# Designing an antibody Fv against rabbit 15 kDa protein A

This site on rabbit 15 kDa protein A poses a problem of mixed chemistry. Its strands and neighbouring loops set acidic and basic side chains among small hydrophobic patches, so a binder has to cover the nonpolar surface while leaving each charge with water or a polar partner.

Target sequence: IPRRRLRYEEVVAQALQFYNEGQQGQPLFRLLEATPPPSLNSKSRIPLNFRIKETVCIFTLDRQPGNCAFREGGEERICRGAFVRRRWVRALTLRCDRDQRRQPEFPRVTRPAGPTA

Starting Fv: VH: EVQLVQSGAEVKKPGASVKVSCKASGYLYKLQSVHWVRQAPGQGLEWIGYIALFVGETTYRRKFQGRVTMTADTSTSTVYMELSSLRSEDTAVYYCARNSDSLLTFGIGYWGQGTLVTVSS VL: DVQVTQSPSSLSASVGDRVTITCRSSQSLSIFNGYNFLSWYLHKPGKAPQLLIYEASNRASGVPDRFSGSGSGTDFTLTISSLQPEDFATYYCQQSLYTPRTFGQGTKVEIK

Predicted structure:
């Protein structure tokens, strides 16, 4: 029976959302590019390697990133980390360059978060 | 294996424009970027810029801003670089290139064969 | 812009020689205490550039083990332990941490 395919862009989007949430009052960043893993199936640990760029918007909880234009000459950052998906555990580790803050700690999910697509 | 196949050599006069195409033989993954790099005779490699395919965002090296335009047609897996107001110093081989999928790095592992653009009176 | 500067600009060598090329960056290319965003390329006239080394020290697939990279931060080295006839080419370092991406000016390795 084929397993449901994991969409890498969805994982990267969740990672970036957590990054921006840790940046309250700071510029909102949007995804530029990512290096996907060679296989997208059935992995419990998904390495993350992507590049983001500053937008003209300031992060707020209700702001949709797609409506925010990239800032001309805006700051770009490289992010590395991993997303762990196991039965009831979802965990993210993420570091982006030039970030002096502590790395975000994400609560472990003890129940399903819902379909991931 | 992905190959990048570029359009053929071009001869142009000063003041004209050139548009070089770069077609992937397979699928261009939308979360990747395509870079353009050139080499003028007797010179080293010079990065021109990139287009981030997912968002259509372009970034150009400052010396080319205002003269270069990069676009993508995802339906045909083809990217384009147009350079306008050509000068003799724009004579070069132009390469398209993208990151290697398997390295989990931003190193440039896949290169087109190059397109010679000659600008002469 | 972040400058990367190679040394030497050219060199003459014989088959079997050990060759060392350096690359210095105007800004540190090291982040997360160990990830160095510096790549090395081989380029021959009429051919596309070929990735040799990524992340300062990792050989790309299919690259012979006589090629090695080292260094961190701002100072990087490419070493060819025993030069072969196919290794006469121009070599470039390239930083990929900052935008614009920048190449070194190149090091031409010629037959003595």

All structures and binding effects here are computed estimates that await experimental testing. Residues are numbered sequentially along each chain, not by an antibody scheme. Each variant is built on and compared with the template, the best design up to that point.

## Heavy-chain Glu57Asp + Ile108Phe

Glu57 in CDR-H2 lies against target Leu32 and Phe70 and forms a salt bridge with target Lys53. Ile108 in CDR-H3 has no steady contact. For this variant, predicted affinity stays level, and the template is kept.

Asp57 retains all three contacts and Phe108 gains none, which suggests that the shorter acid can still reach its partner.

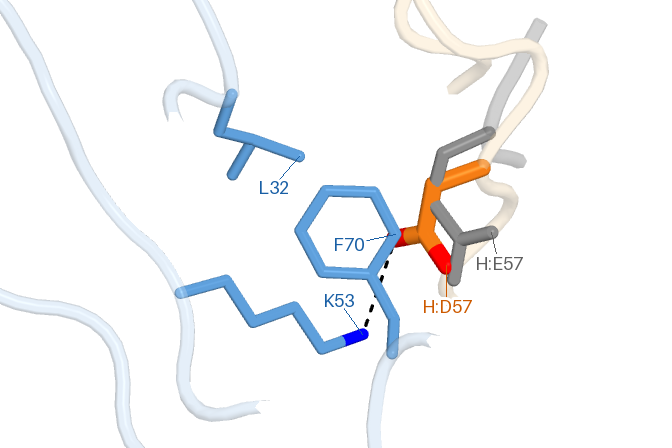
Heavy-chain Glu57Asp beside target Leu32, Lys53 and Phe70, with the old side chain gray, the new one orange and target residues blue. Only one of the repeated predictions is pictured each time, with dashes for its possible hydrogen bonds; the text goes by what most predictions agree on, which may be fewer bonds.

## Heavy-chain Ser33Lys + Leu104Asn

Ser33 in CDR-H1 hydrogen-bonds to target Glu33, and the backbone of Leu104 in CDR-H3 bonds to target Asn49 and Arg80. The pair appears to impair predicted binding severely and is dropped.

No reliable pose emerges. Lysine may be too long for the space serine occupies, but the two changes cannot be separated.

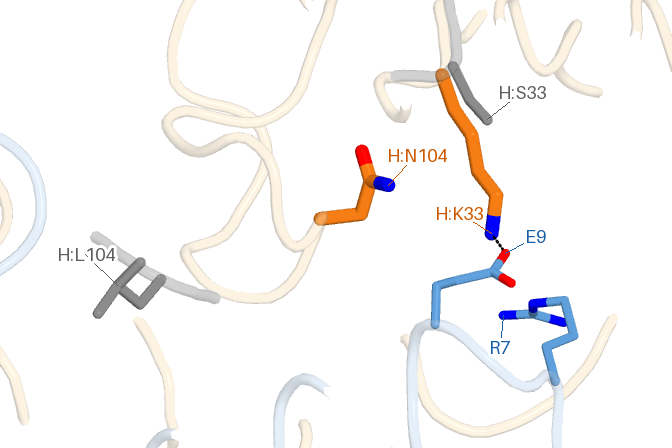
Heavy-chain Ser33Lys + Leu104Asn with target Arg7 and Glu9, the old binder overlaid on the new pose.

## Heavy-chain Gln32Gly + light-chain Gly34Glu

Gln32 in CDR-H1 grazes target Glu33, Ala34 and Pro36, while Gly34 in CDR-L1 has no steady contact. Per the model, binding moves upward, and both changes enter the template.

Glu34 forms a salt bridge with target Arg95 and Gly32 stays at the margin, while light-chain Arg101 loses its bridge to target Glu33. The gain could come from the new charge pair, from glycine's backbone freedom, or from both.

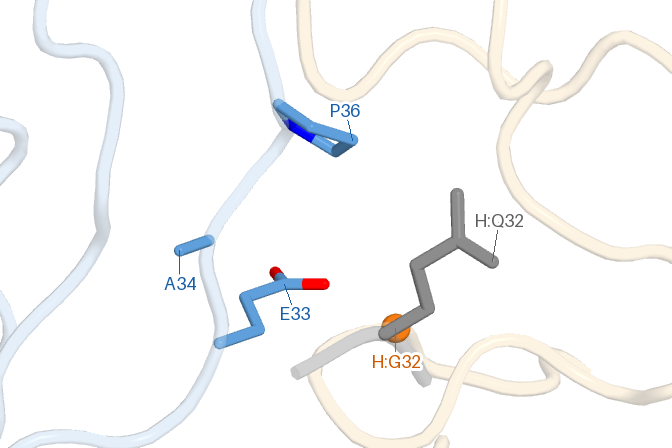
Heavy-chain Gln32Gly beside target Glu33, Ala34 and Pro36.

## Light-chain Ile31Leu + Phe37Tyr

Both CDR-L1 residues rest against target Ile78. Carrying these changes, the binder forms a slightly stronger predicted interaction and becomes the template.

Both keep that contact. Leu31 also reaches target Asp97, and Tyr37 hydrogen-bonds to target Arg80. Tyrosine plausibly suits a nonpolar patch bordered by arginine, although either change could supply the gain.

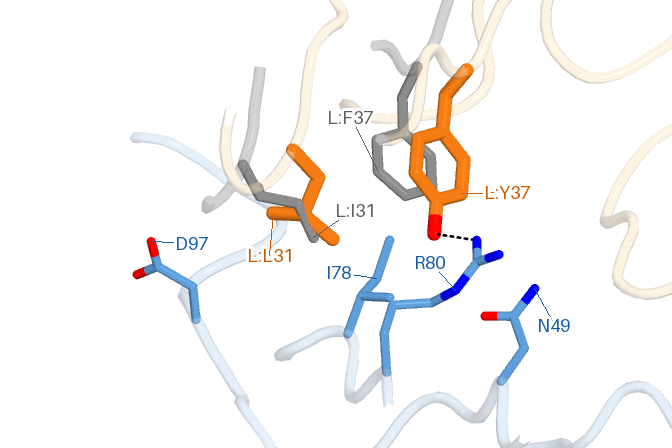
Light-chain Ile31Leu + Phe37Tyr with target Asn49, Ile78, Arg80 and Asp97.

## Heavy-chain Val55Ser

Val55 in CDR-H2 touches target Leu32 and Phe70. Where serine replaces it, predicted affinity is preserved, and the template stands.

Ser55 keeps only the contact with target Phe70, while heavy-chain Tyr29 gains contacts and Leu104 loses some. Valine's extra nonpolar surface seems dispensable.

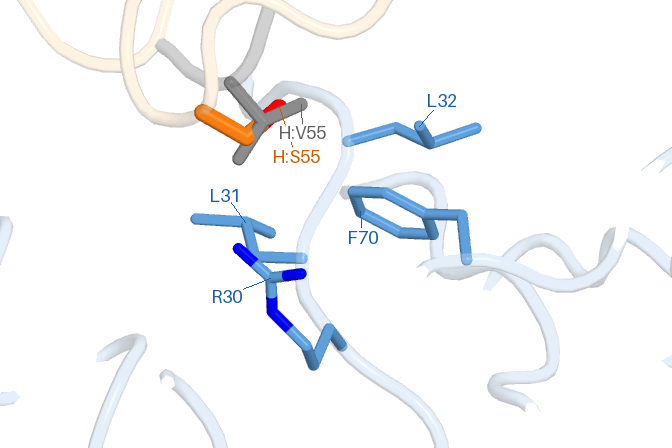
Heavy-chain Val55Ser with target Arg30, Leu31, Leu32 and Phe70.

## Heavy-chain Asn99Arg

Asn99 in CDR-H3 hydrogen-bonds to target Glu33. The variant's computed affinity comes out even with the template's, so asparagine stays.

Arg99 forms no salt bridge with that glutamate. It bonds to the backbone of target Ala34 and leans on target Thr35, probably an exchange of similar value.

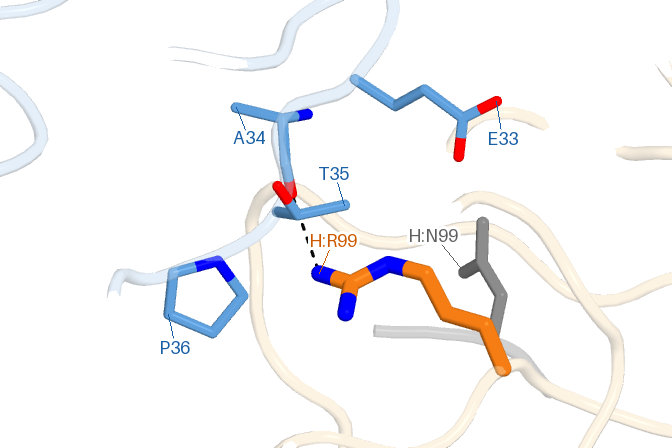
Heavy-chain Asn99Arg beside target Glu33, Ala34, Thr35 and Pro36.

## Heavy-chain Phe54Ile + Glu57Asp

In CDR-H2, Phe54 contacts target Leu31, and Glu57 meets target Leu32, Lys53 and Phe70. For this variant, predicted affinity falls, and neither change is kept.

Ile54 touches target Leu31 and Leu32. Asp57 keeps its contacts but now sits near the like charge of target Glu76. Since aspartate is tolerated alongside Ile108Phe, suspicion falls on the lost aromatic ring or on this particular combination.

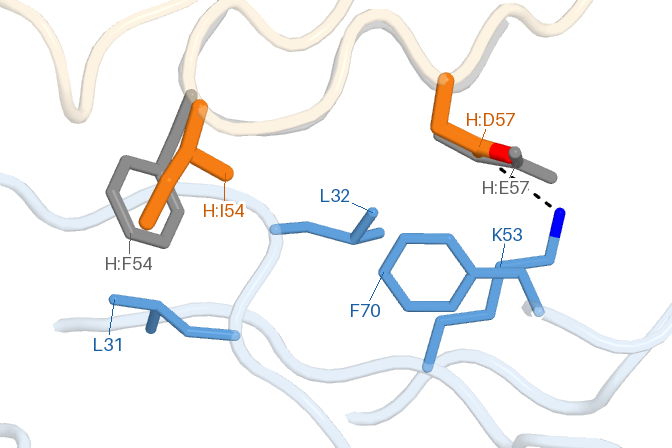
Heavy-chain Phe54Ile + Glu57Asp with target Leu31, Leu32, Lys53 and Phe70.

## Heavy-chain Thr58Pro + light-chain Glu34Gly

Thr58 in CDR-H2 has no steady contact, and Glu34 pairs with target Arg95. These changes appear to have no effect on modelled binding, and the template keeps both residues.

Neither Pro58 nor Gly34 engages the target. The bridge to target Arg95 may therefore be worth little, which hints that heavy-chain Gln32Gly matters in the earlier gain. Proline or new contacts from heavy-chain Tyr29 could, however, mask a loss.

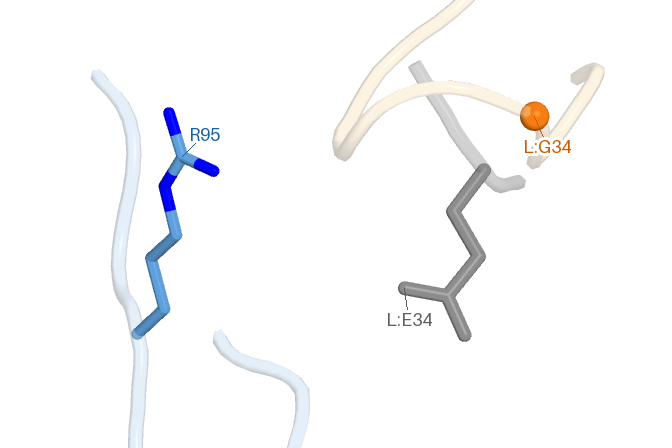
Light-chain Glu34Gly with target Arg95.

## Heavy-chain Tyr29Phe + Ser100Pro

Tyr29 in CDR-H1 sits on target Pro36, and Ser100 in CDR-H3 skims target Thr35 and Pro36. Per the model, binding moves neither up nor down, and the template is unchanged.

Phe29 still covers target Pro36, and Pro100 has no steady contact. The ring seems sufficient at position 29 without its hydroxyl.

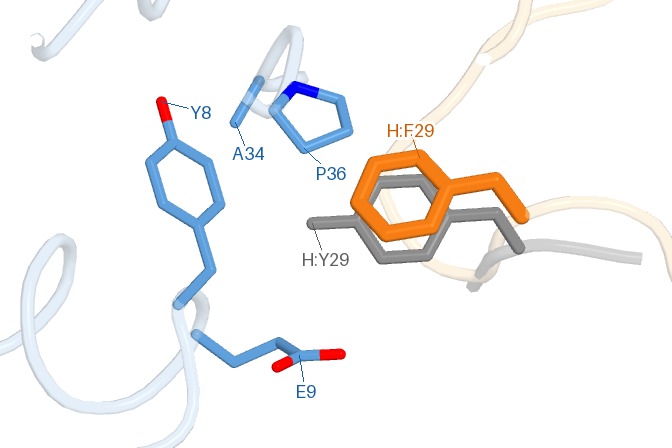
Heavy-chain Tyr29Phe with target Tyr8, Glu9, Ala34 and Pro36.

## Heavy-chain Gly32Lys + Glu57Leu

Gly32 lightly touches target Glu33 and Ala34, while Glu57 bridges to target Lys53 beside Leu32 and Phe70. Carrying both changes, the binder forms a far weaker predicted interaction and is set aside.

The pose is too uncertain to assign contacts. Crowding in CDR-H1 and removal of the CDR-H2 acid are both possible causes.

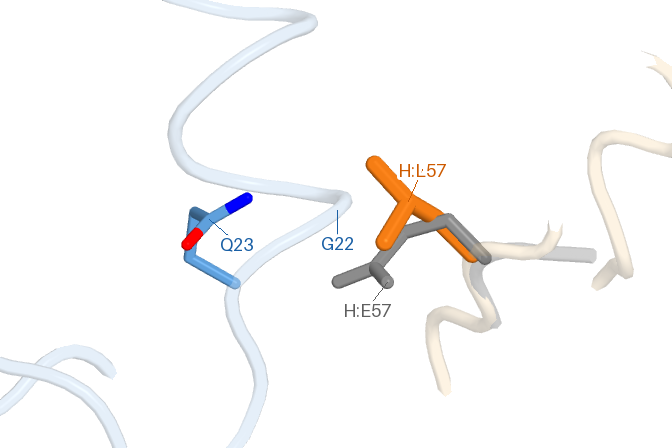
Heavy-chain Glu57Leu with target Gly22 and Gln23, the old binder overlaid on the new pose.

## Light-chain Leu97Lys

Leu97 in CDR-L3 only brushes target Ile78. With lysine here, expected affinity is preserved, and the template keeps leucine.

Lys97 forms a salt bridge with target Asp97, and its backbone bonds to target Arg51. Other contacts disappear, including the bridge from light-chain Glu34 to target Arg95, so gains and losses may cancel.

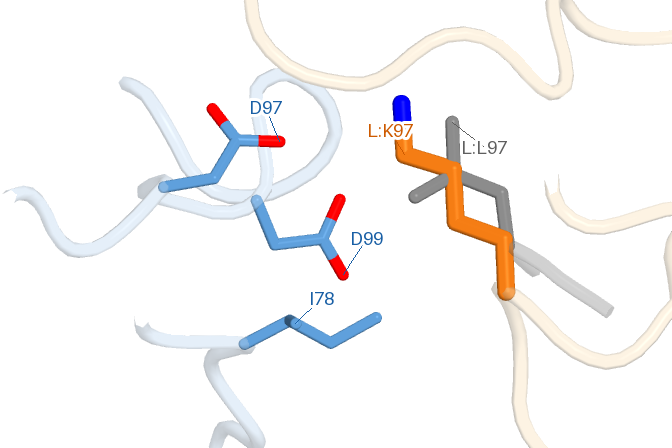
Light-chain Leu97Lys with target Ile78, Asp97 and Asp99.

## Heavy-chain Phe106Lys

Phe106 in CDR-H3 spreads across target Glu33, Thr35, Asn49, Phe50 and Arg51. The variant's predicted affinity comes out even, and lysine is not adopted.

Of those contacts, Lys106 keeps only Thr35, and it approaches the like charge of target Arg80. The ring may contribute little on this largely polar patch, though new contacts between heavy-chain Tyr27 and target Arg5 could compensate.

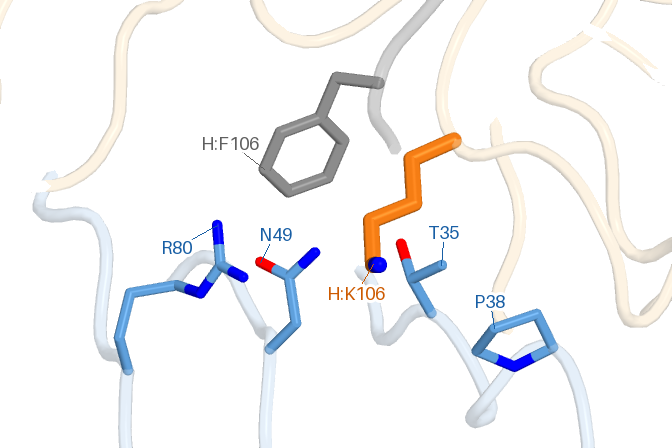
Heavy-chain Phe106Lys with target Thr35, Pro38, Asn49 and Arg80, the old binder overlaid on the new pose.

## Heavy-chain Asn99Tyr + light-chain Leu97Val

Asn99 bonds to target Glu33, and Leu97 grazes target Ile78. For this variant, computed affinity falls slightly, and the template stands.

Tyr99 only skims target Glu33 and Arg51, while the backbone of Val97 bonds to that arginine. Unlike Arg99, tyrosine does not replace the lost hydrogen bond. That may explain the dip, but valine could contribute too.

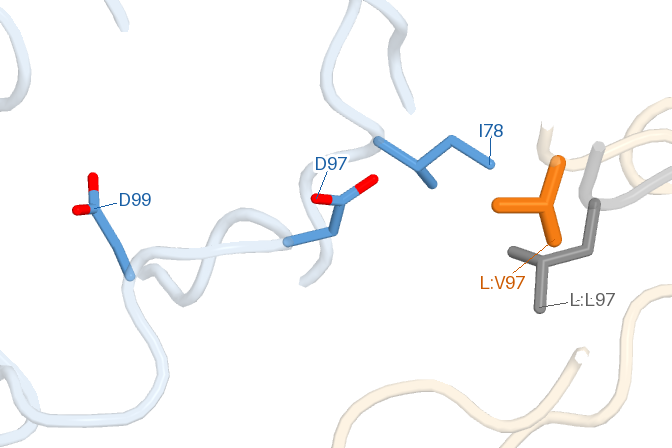
Light-chain Leu97Val with target Ile78, Asp97 and Asp99.

## Heavy-chain Phe106Asn

The template's Phe106 covers target Glu33, Thr35 and Asn49 through Arg51. Phe106Asn appears to improve predicted binding slightly and joins the template.

Asn106 makes only glancing contact with target Arg51, and heavy-chain Leu104 loses its backbone bond to target Asn49. The contacts do not explain the gain. A small neutral side chain may simply leave nearby charges better hydrated.

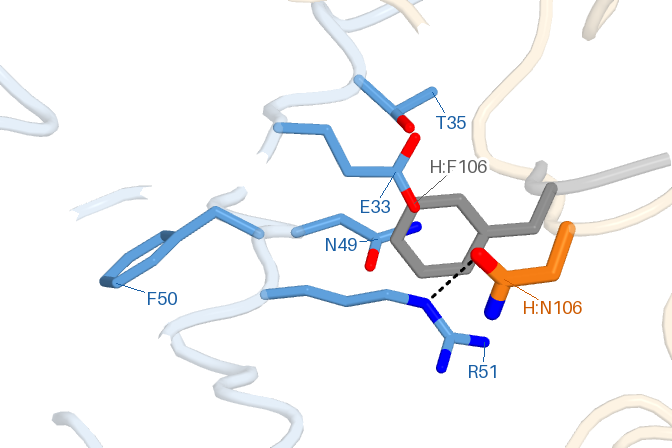
Heavy-chain Phe106Asn with target Glu33, Thr35, Asn49, Phe50 and Arg51.

## Heavy-chain Lys30His + light-chain Tyr37Leu

Lys30 in CDR-H1 lies against target Glu9, while Tyr37 touches target Ile78 and bonds to target Arg80. Per the model, binding moves sharply downward, and both changes are discarded.

No dependable pose results. Disturbing two separate parts of the interface may be too costly, or one change alone may be responsible.

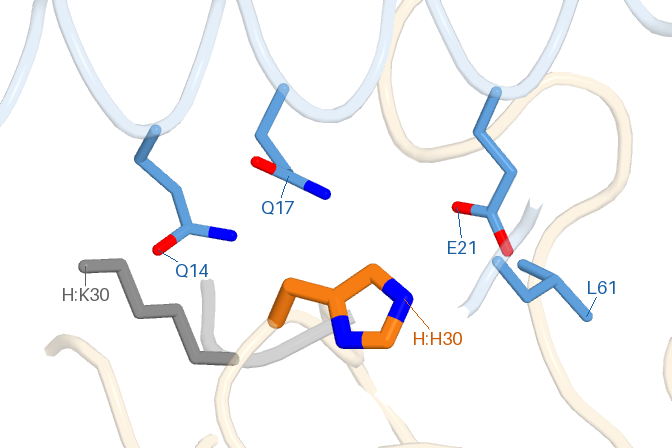
Heavy-chain Lys30His with target Gln14, Gln17, Glu21 and Leu61, the old binder overlaid on the new pose.

## Light-chain Tyr35Glu

Tyr35 in CDR-L1 lies against target Arg80. Where glutamate replaces it, predicted affinity drops steeply, so tyrosine stays.

Glu35 still touches the arginine and even forms a salt bridge with it. However, light-chain Leu31 loses target Ile78, and light-chain Glu34 loses target Arg95. The ring probably helps seat the loop, whereas adjacent glutamates may repel each other and be costly to strip of water.

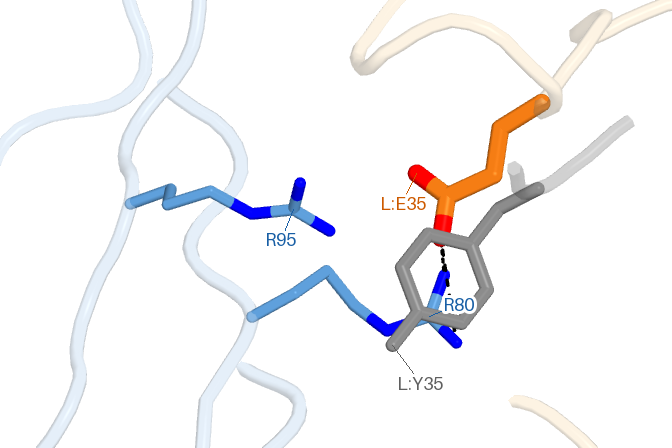
Light-chain Tyr35Glu with target Arg80 and Arg95.

## Heavy-chain Gln32Gly + Phe106Asn with light-chain Ile31Leu + Gly34Glu + Phe37Tyr

The best design carries these five changes. It is predicted to bind far better than the starting Fv, with moderate confidence in the modelled interface.

Final Fv: VH: EVQLVQSGAEVKKPGASVKVSCKASGYLYKLGSVHWVRQAPGQGLEWIGYIALFVGETTYRRKFQGRVTMTADTSTSTVYMELSSLRSEDTAVYYCARNSDSLLTNGIGYWGQGTLVTVSS VL: DVQVTQSPSSLSASVGDRVTITCRSSQSLSLFNEYNYLSWYLHKPGKAPQLLIYEASNRASGVPDRFSGSGSGTDFTLTISSLQPEDFATYYCQQSLYTPRTFGQGTKVEIK

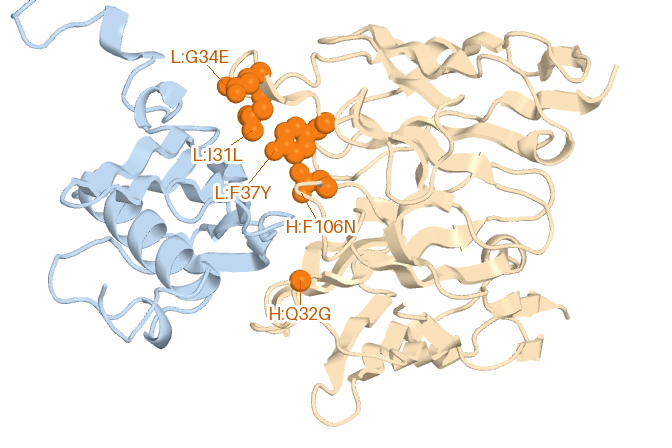
The whole final complex, with the target pale blue, the binder pale orange and side chains that differ from the start as orange spheres.

## What this target wants

On the light chain, the predictions favor nonpolar and aromatic cover from CDR-L1 around target Ile78 and Arg80, supplied by Leu31, Phe32, Tyr35 and Tyr37. Tyr35 has the clearest individual support, and Phe32 is untested.

On the heavy chain, they favor small residues at positions 32 and 33, Lys30 against target Glu9, a ring at 54, an acid at 57 near target Lys53, and Leu104 against the target's prolines. These preferences rest on paired changes and remain provisional. Heavy-chain Leu31 and Tyr50, also untested, hydrogen-bond to target Ala34 and Glu76 respectively. Asparagine is slightly preferred at heavy-chain 106, while heavy-chain 55 and 99 and light-chain 97 each tolerate a quite different side chain.

The predictions argue against trading light-chain Tyr35 for an acid, and for caution with lysine at heavy-chain 32 or 33. No single change that adds a salt bridge improves predicted binding, so on this charged surface they favor preserving loop packing over pairing every charge.